User: The surface in question is a patch of beta strands and neighbouring loops on a DUF6916 family protein from Oceanospirillales. The binder meant to cover it is a nanobody.

Target sequence: MDNLDKNLFTEIINQAVSVDLPDGSGAAELVITEVESCSLNGDEWESFCVCLQGEDNCHLPQGTYQVSHAIFGTQDIFLSPKSPTDYEIIINRKKA

Starting nanobody: EVQLVESGGGLVQAGGSLRLSCVASGITIAGFAFAWYRQPPGNERDWVATIGHRRTYYADSVKGRFTVSRDNAKNTLYLQMNSLEPEDTATYYCWDFFHQIWGQGTLVTVSS

Modelled complex:
């Protein structure tokens, strides 16, 4: 079901992921800088946030992108900006 | 047509408070990231705060004094500005990260 768990992202802190640009002009690289857990409603859910940083001229609109890394292949991931250069992925998943 | 319209600017004394509003039309704000920027007189536009998917973020110069929020029912973003200083004088703009559009701005003047 959900291959994108917290341990997977924690293993690649300080590594870059490739983000395909929607206009087909290439890819941006975002570096994973932090993975944080959050408390959720009840026992059945967990939430975590993956923080990423791009270069100064990284201007990705909020949206869903093909994101690639050797450990998880290519996945469709929703990116939200934190600031002009920083992004986050928020994953809410049902616990096993 | 997607539009962002800021309001709530004005003249305020140092130490005072002001709440800015950004009303969105043609889009829903729920689930989307928006930011506030400001342009001081004679200077470039600076990032102030972001209200992201689930979290908020602030420039160091405004942390602890400014709070960004949203009211999805009114399709409106807010910037609560407390403990205002003359250096906060600027035209404030809201920014839509998804559609990449600016509002028209609202002027805030903080007198000493």
């Amino acid at each position: 079901m959900d291959n994108l768990d917290k341990n997977l992202f924690t293993e690649i802190i300080n590594q870059a992921v490739s983000v395909d640009l929607p206009d087909g002009s290439g890819a941006a690289e975002l570096v994973i800088t932090e993975v944080e857990s959050c408390s959720l409603n009840g026992d059945e859910w967990e939430s975590f946030c993956v923080c990423l940083q791009g270069e100064d001229n990284c201007h990705l609109p909020q949206g869903t992108y093909q994101v690639s890394h050797a450990i998880f292949g290519t996945q469709d991931i929703f990116l939200s900006p934190k600031s002009p250069t920083d992004y986050e992925i928020i994953i809410n998943r049902k616990k096993a | 047509e997607v539009q962002l319209v800021e309001s709530g600017g004005g003249l305020v004394q140092a130490g005072g408070s002001l709440r800015l509003s950004c009303v969105a039309s043609g889009i829903t704000i729920a689930g989307f990231a928006f930011a506030w920027y400001r342009q001081p007189p004679g200077n470039e536009r600076d990032w102030v705060a972001t209200i992201g998917h689930r979290r908020t973020y602030y420039a160091d110069s405004v942390k602890g004094r400014f709070t960004v929020s949203r009211d999805n029912a009114k399709n409106t973003l807010y910037l609560q500005m407390n403990s205002l200083e003359p250096e906060d004088t600027a035209t404030y703009y809201c920014w839509d990260f998804f559609h990449q559009i600016w509002g028209q701005g609202t002027l805030v003047t903080v007198s000493s």

What are the comparisons based on?

Model: Structures and outcomes alike are computed rather than measured, with each effect inferred from how a candidate's predicted interface compares with that of the running best. Numbering is sequential along each chain, not an antibody scheme. The starting nanobody, our initial running best, has no reliably predicted binding position.

User: What does T50I do in the nanobody's CDR2?

Model: It ranks lower than the start. Isoleucine keeps threonine's branched shape but gives up the hydroxyl that can form hydrogen bonds. Neither version is placed reliably on the target, so no particular contact can be blamed.

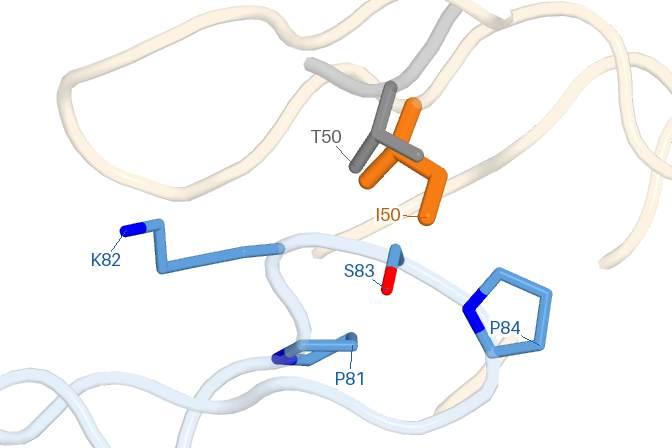
T50I near target P81, K82, S83 and P84, with the old side chain gray, the new one orange and target residues blue. The close-ups each come from a single predicted structure, whose polar contacts are dashed; some don't hold up in repeat predictions, and the text doesn't count them.

User: And F97V, in CDR3?

Model: The modelled interface deteriorates. Valine offers less hydrophobic surface than the phenylalanine ring, but with both poses uncertain, contacts cannot explain the result.

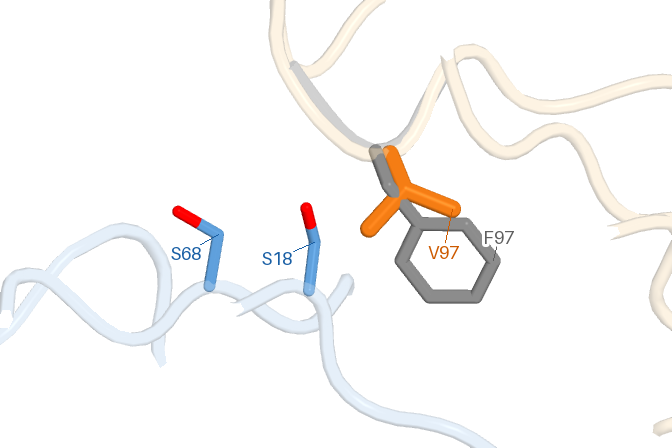
F97V near target S18 and S68, with the old binder laid onto the new pose.

User: What about R54K and R55K together in CDR2?

Model: This candidate ranks lower. Lysine preserves the positive charges while losing arginine's flat, hydrogen-bonding guanidinium group. The docking remains unsettled, and the two effects cannot be separated.

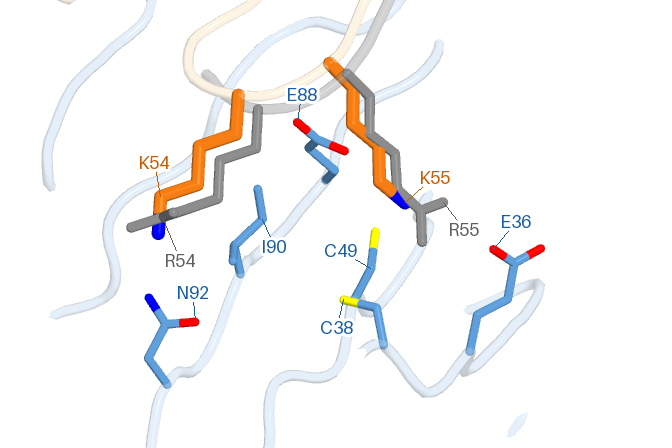
R54K and R55K with target E36, C49, E88 and I90.

User: How do F32R and A33G fare in CDR1?

Model: They rank below the start. One turns an aromatic residue into a charged one and the other loosens the backbone, but there is no dependable pose in which to judge either.

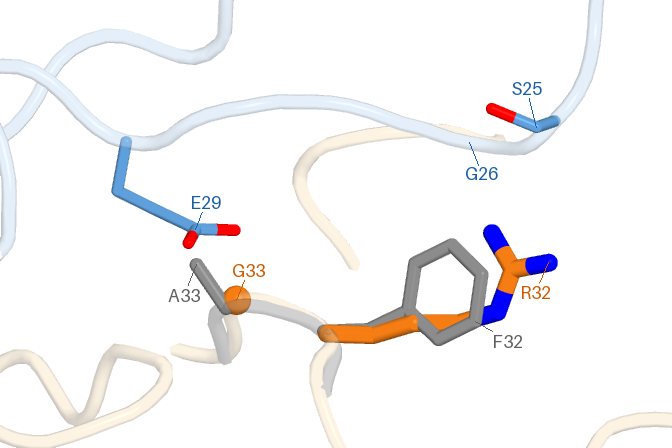
F32R and A33G near target S25, G26 and E29, with the old binder laid onto the new pose.

User: Suppose F32N is paired with R55F.

Model: The modelled interface deteriorates. CDR1 loses a ring, while CDR2 gains one at the expense of a positive charge. The placement is still too doubtful to show why that hurts.

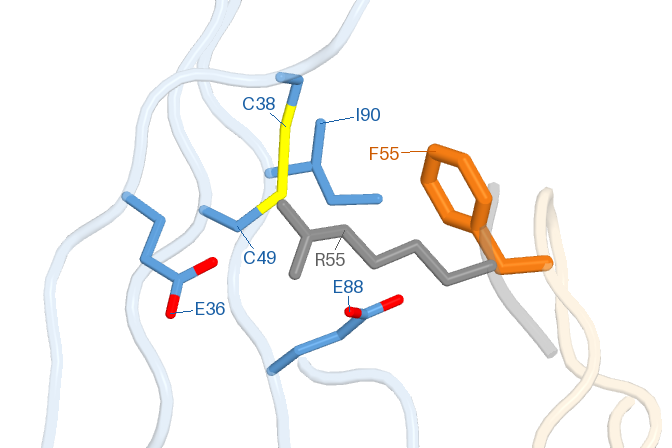
R55F with target E36, C38, C49, E88 and I90.

User: What happens with G52K in CDR2?

Model: It ranks lower, so the start remains the running best. A long, charged side chain appears where there was none, without yielding a trustworthy pose or contacts to interpret.

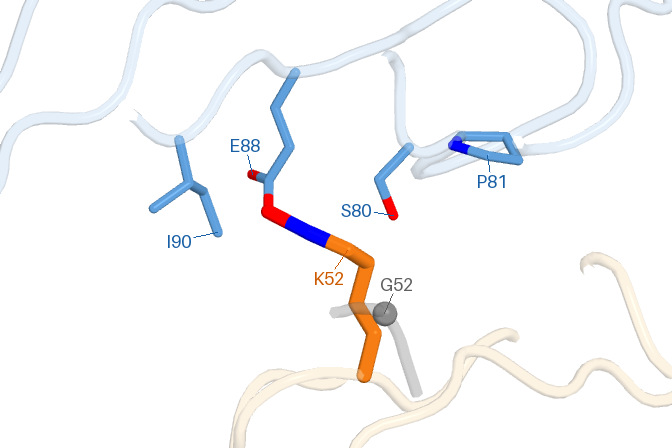
G52K with target S80, P81, E88 and I90.

User: And F97H with F98T?

Model: The pair ranks lower. Both CDR3 phenylalanines become smaller and more polar. Losing hydrophobic surface may matter, though the uncertain docking leaves that a guess.

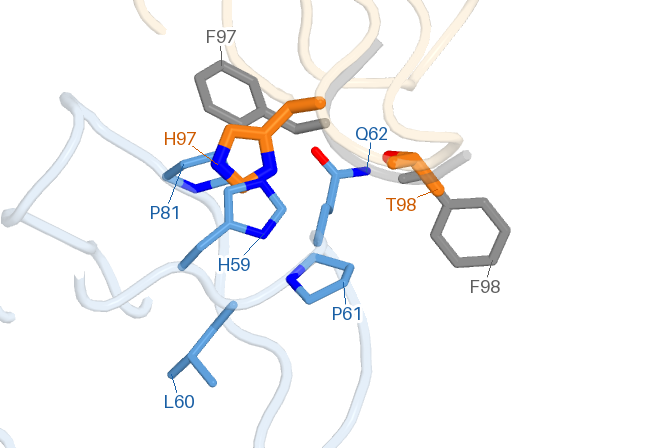
F97H and F98T with target P61, Q62 and P81.

User: What comes of G31N in CDR1 plus G52N in CDR2?

Model: The modelled interface improves, and both mutations enter the running best. The nanobody now takes a well-defined position. Its N52 hydrogen-bonds to the backbone of target P81 and to target E88, while its N31 only grazes target Q62.

Asparagine's short amide can both donate and accept hydrogen bonds, which suits a spot with exposed backbone and a carboxylate. That suggests N52 contributes more, and its short reach could explain why it fares differently from lysine, but the two mutations arrive together and share the credit.

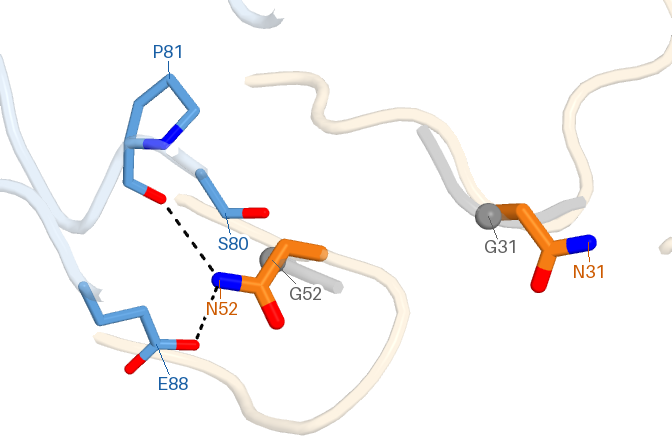
G31N and G52N with target S80, P81 and E88.

User: On that background, what do F32Y and F97V do?

Model: They rank far lower, and the defined pose is lost. In the running best, nanobody F32 merely brushes target Q62, whereas F97 rests against target P81 and makes a backbone-to-backbone hydrogen bond with Q62. An aromatic ring is a good partner for proline, and valine may be too short to replace it. F97V also ranks lower on its own in the starting design, though F32Y could add to the damage here.

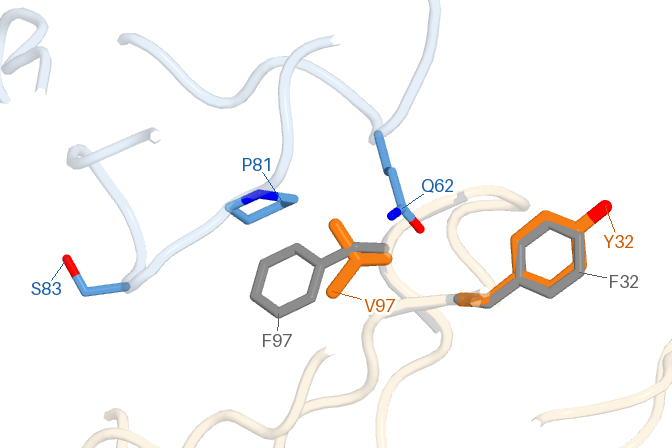
F32Y and F97V with target Q62, P81 and S83, the variant laid onto the earlier design's pose.

User: How about F97I with F98W?

Model: The modelled interface deteriorates sharply, leaving no reliable placement. The original rings lie against the target, F97 on P81 and F98 on Q62. Both replacements are hydrophobic, so shape probably matters too: isoleucine lacks a flat face, and tryptophan may be too bulky. Either could be responsible.

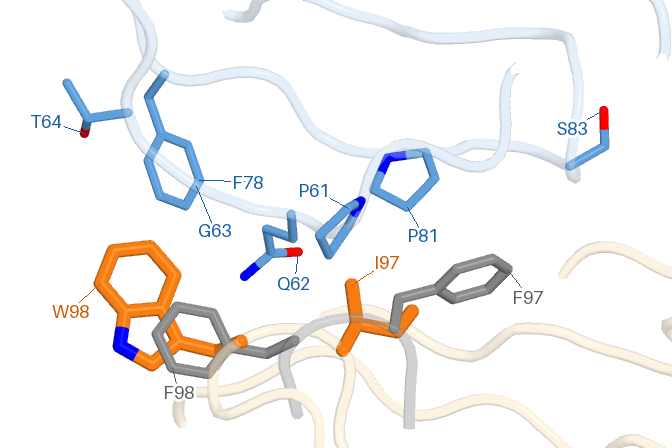
F97I and F98W with target P61, Q62, G63, F78 and P81.

User: What is the effect of R55K and F98S?

Model: This candidate ranks much lower, and its docking becomes uncertain. Beforehand, nanobody R55 forms a salt bridge with target E36, and F98 leans on target Q62. Lysine retains the charge with a different geometry, and serine removes most of the packing surface, so two separate footholds may weaken at once.

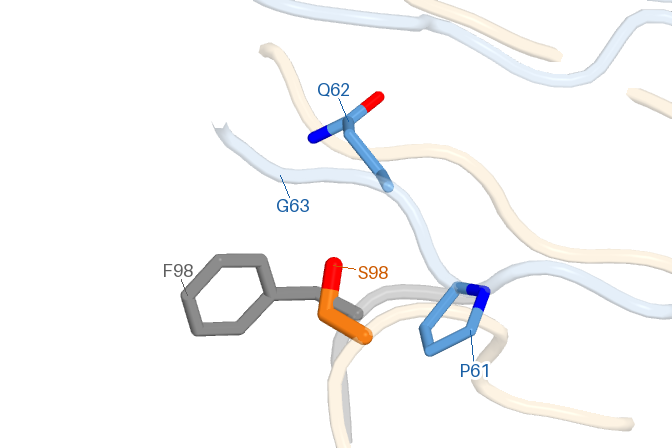
F98S with target P61, Q62 and G63.

User: And F32I in CDR1 with Y57S in CDR2?

Model: The pair ranks higher and is carried forward. I32 skims target Q62 just as phenylalanine does. The larger contact change is at position 57, where tyrosine lies against target K82 and E88 and hydrogen-bonds to E88. Serine still touches K82, but hydrogen-bonds to its backbone and leaves E88.

Nanobody R55 now adds a salt bridge to E88, at the price of approaching the positive K82. Nanobody N31 gains a backbone hydrogen bond to Q62, while A33 loses its packing against P81. Removing the bulky ring may let CDR2 settle closer, although neither mutation is isolated.

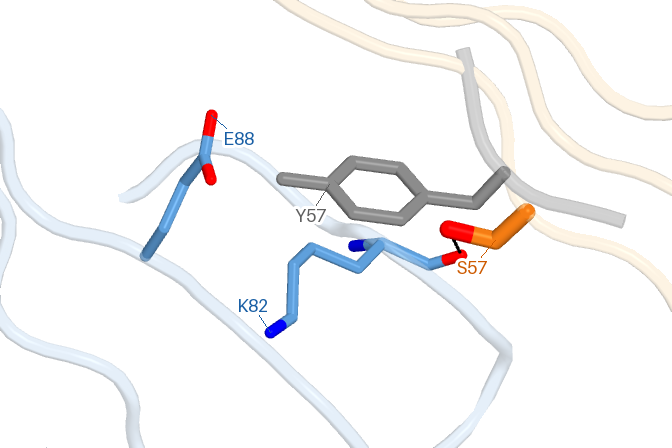
Y57S with target K82 and E88.

User: What do N31L and R55H change?

Model: The ranking is essentially level, and the running best stays as it is. L31 keeps the hydrogen bond to target Q62, which uses the backbone and so need not depend on the side chain. H55 trades arginine's salt bridges with target E36 and E88 for a hydrogen bond to E88, and it no longer crowds K82. Relief from that repulsion may offset the lost attraction, or the two mutations may offset each other.

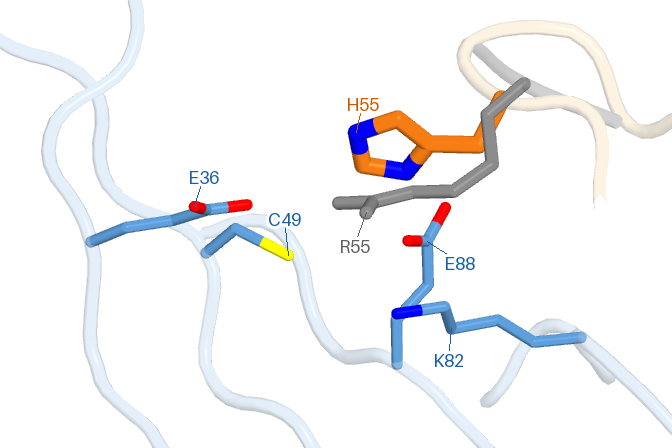
R55H with target E36, C49, K82 and E88.

User: What about R55E alongside F98H?

Model: The modelled interface deteriorates. E55 forms a salt bridge with target K82, but gives up arginine's bridges to E36 and E88 and puts a negative charge beside E88. H98 hydrogen-bonds to the backbone of target Q62 in place of phenylalanine's packing. Charge reversal near two glutamates looks like a poor trade, though the histidine may also cost something.

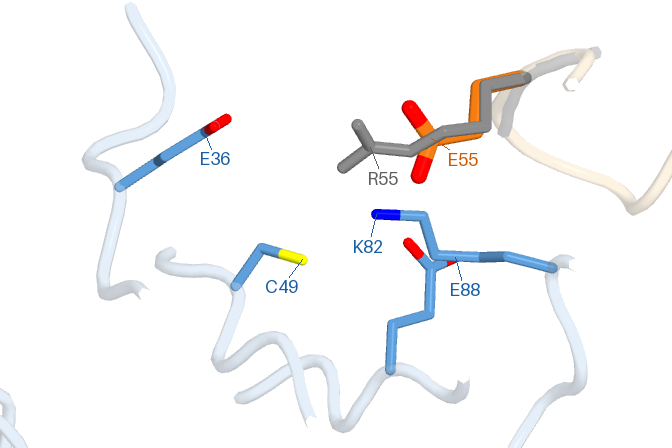
R55E with target E36, C49, K82 and E88.

User: And R54E by itself?

Model: It ranks far higher and joins the running best. R54 lies against target I90, whereas E54 makes no lasting contact with the target. The gains appear in its neighbours: nanobody R55 now nestles against target C49 and I90, and N52 exchanges its hydrogen bond to the P81 backbone for one to S80.

A plausible reading is that R54 occupies space that R55 can use better. Glutamate may also ease repulsion between adjacent positive residues in the loop, which the earlier lysine pair would not do.

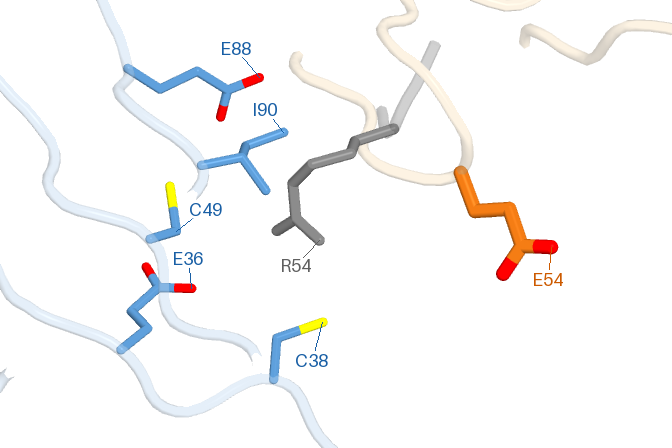
R54E with target E36, C38, C49, E88 and I90.

User: How does T50E fare?

Model: The modelled interface deteriorates greatly, and the pose is no longer dependable. Nanobody T50 sits against target K82 and hydrogen-bonds to its backbone. Glutamate might seem a natural partner for lysine, but it is longer and cannot donate a hydrogen bond as threonine does. Since isoleucine also ranks lower in the starting design, a compact side chain with a hydroxyl seems to suit this position.

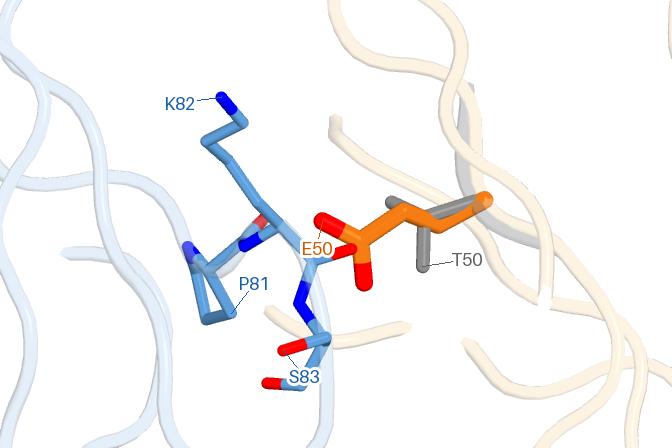
T50E with target P81, K82 and S83, the variant laid onto the earlier design's pose.

User: What happens with N52L and F97D?

Model: They rank far below the running best, with no settled docking. Leucine cannot make N52's side-chain hydrogen bonds to target S80 and E88. Aspartate puts a charge where F97's ring covers target P81, beside the backbone link to Q62. Both look like chemical mismatches, and their shares cannot be separated.

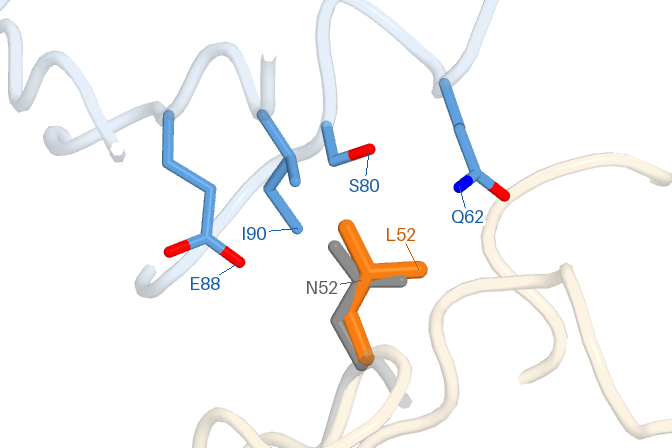
N52L with target Q62, S80, E88 and I90, the variant laid onto the earlier design's pose.

User: Which design is best overall?

Model: The one carrying G31N, F32I, G52N, R54E and Y57S. It ranks far higher than the start and has a confidently predicted interface, although real binding remains unknown.

Final nanobody: EVQLVESGGGLVQAGGSLRLSCVASGITIANIAFAWYRQPPGNERDWVATINHERTSYADSVKGRFTVSRDNAKNTLYLQMNSLEPEDTATYYCWDFFHQIWGQGTLVTVSS

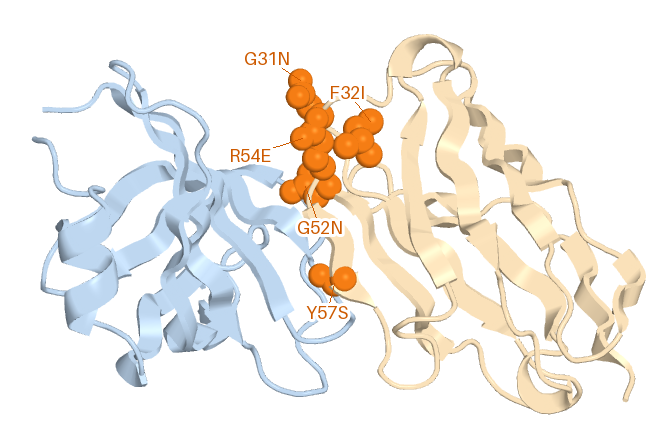
The whole final complex, with the target pale blue, the binder pale orange and side chains that differ from the start as orange spheres.

User: So what does this target want from a binder?

Model: The predictions favor short polar side chains along the target's S80 to K82 stretch: threonine at nanobody position 50 for the K82 backbone, and asparagine at 52 for S80 and E88. Arginine at 55 bridges target E36 and E88 while lying against C49 and I90, though histidine holds level in one paired candidate. Glutamate is favored over arginine at 54, apparently indirectly, and serine at 57 is favored in combination with isoleucine at 32.

Around target P61, Q62 and P81, the predictions favor keeping phenylalanines at nanobody positions 97 and 98. Backbone hydrogen bonds from N31, A33 and F97 hold Q62, while nanobody Q100 rests on P61 and framework W47 covers target S83 and P84.

The changes to avoid are isoleucine or glutamate at 50, lysine at 52 and valine at 97. Paired mutations also argue against leucine at 52, a negative charge at 55, and other replacements for either CDR3 ring.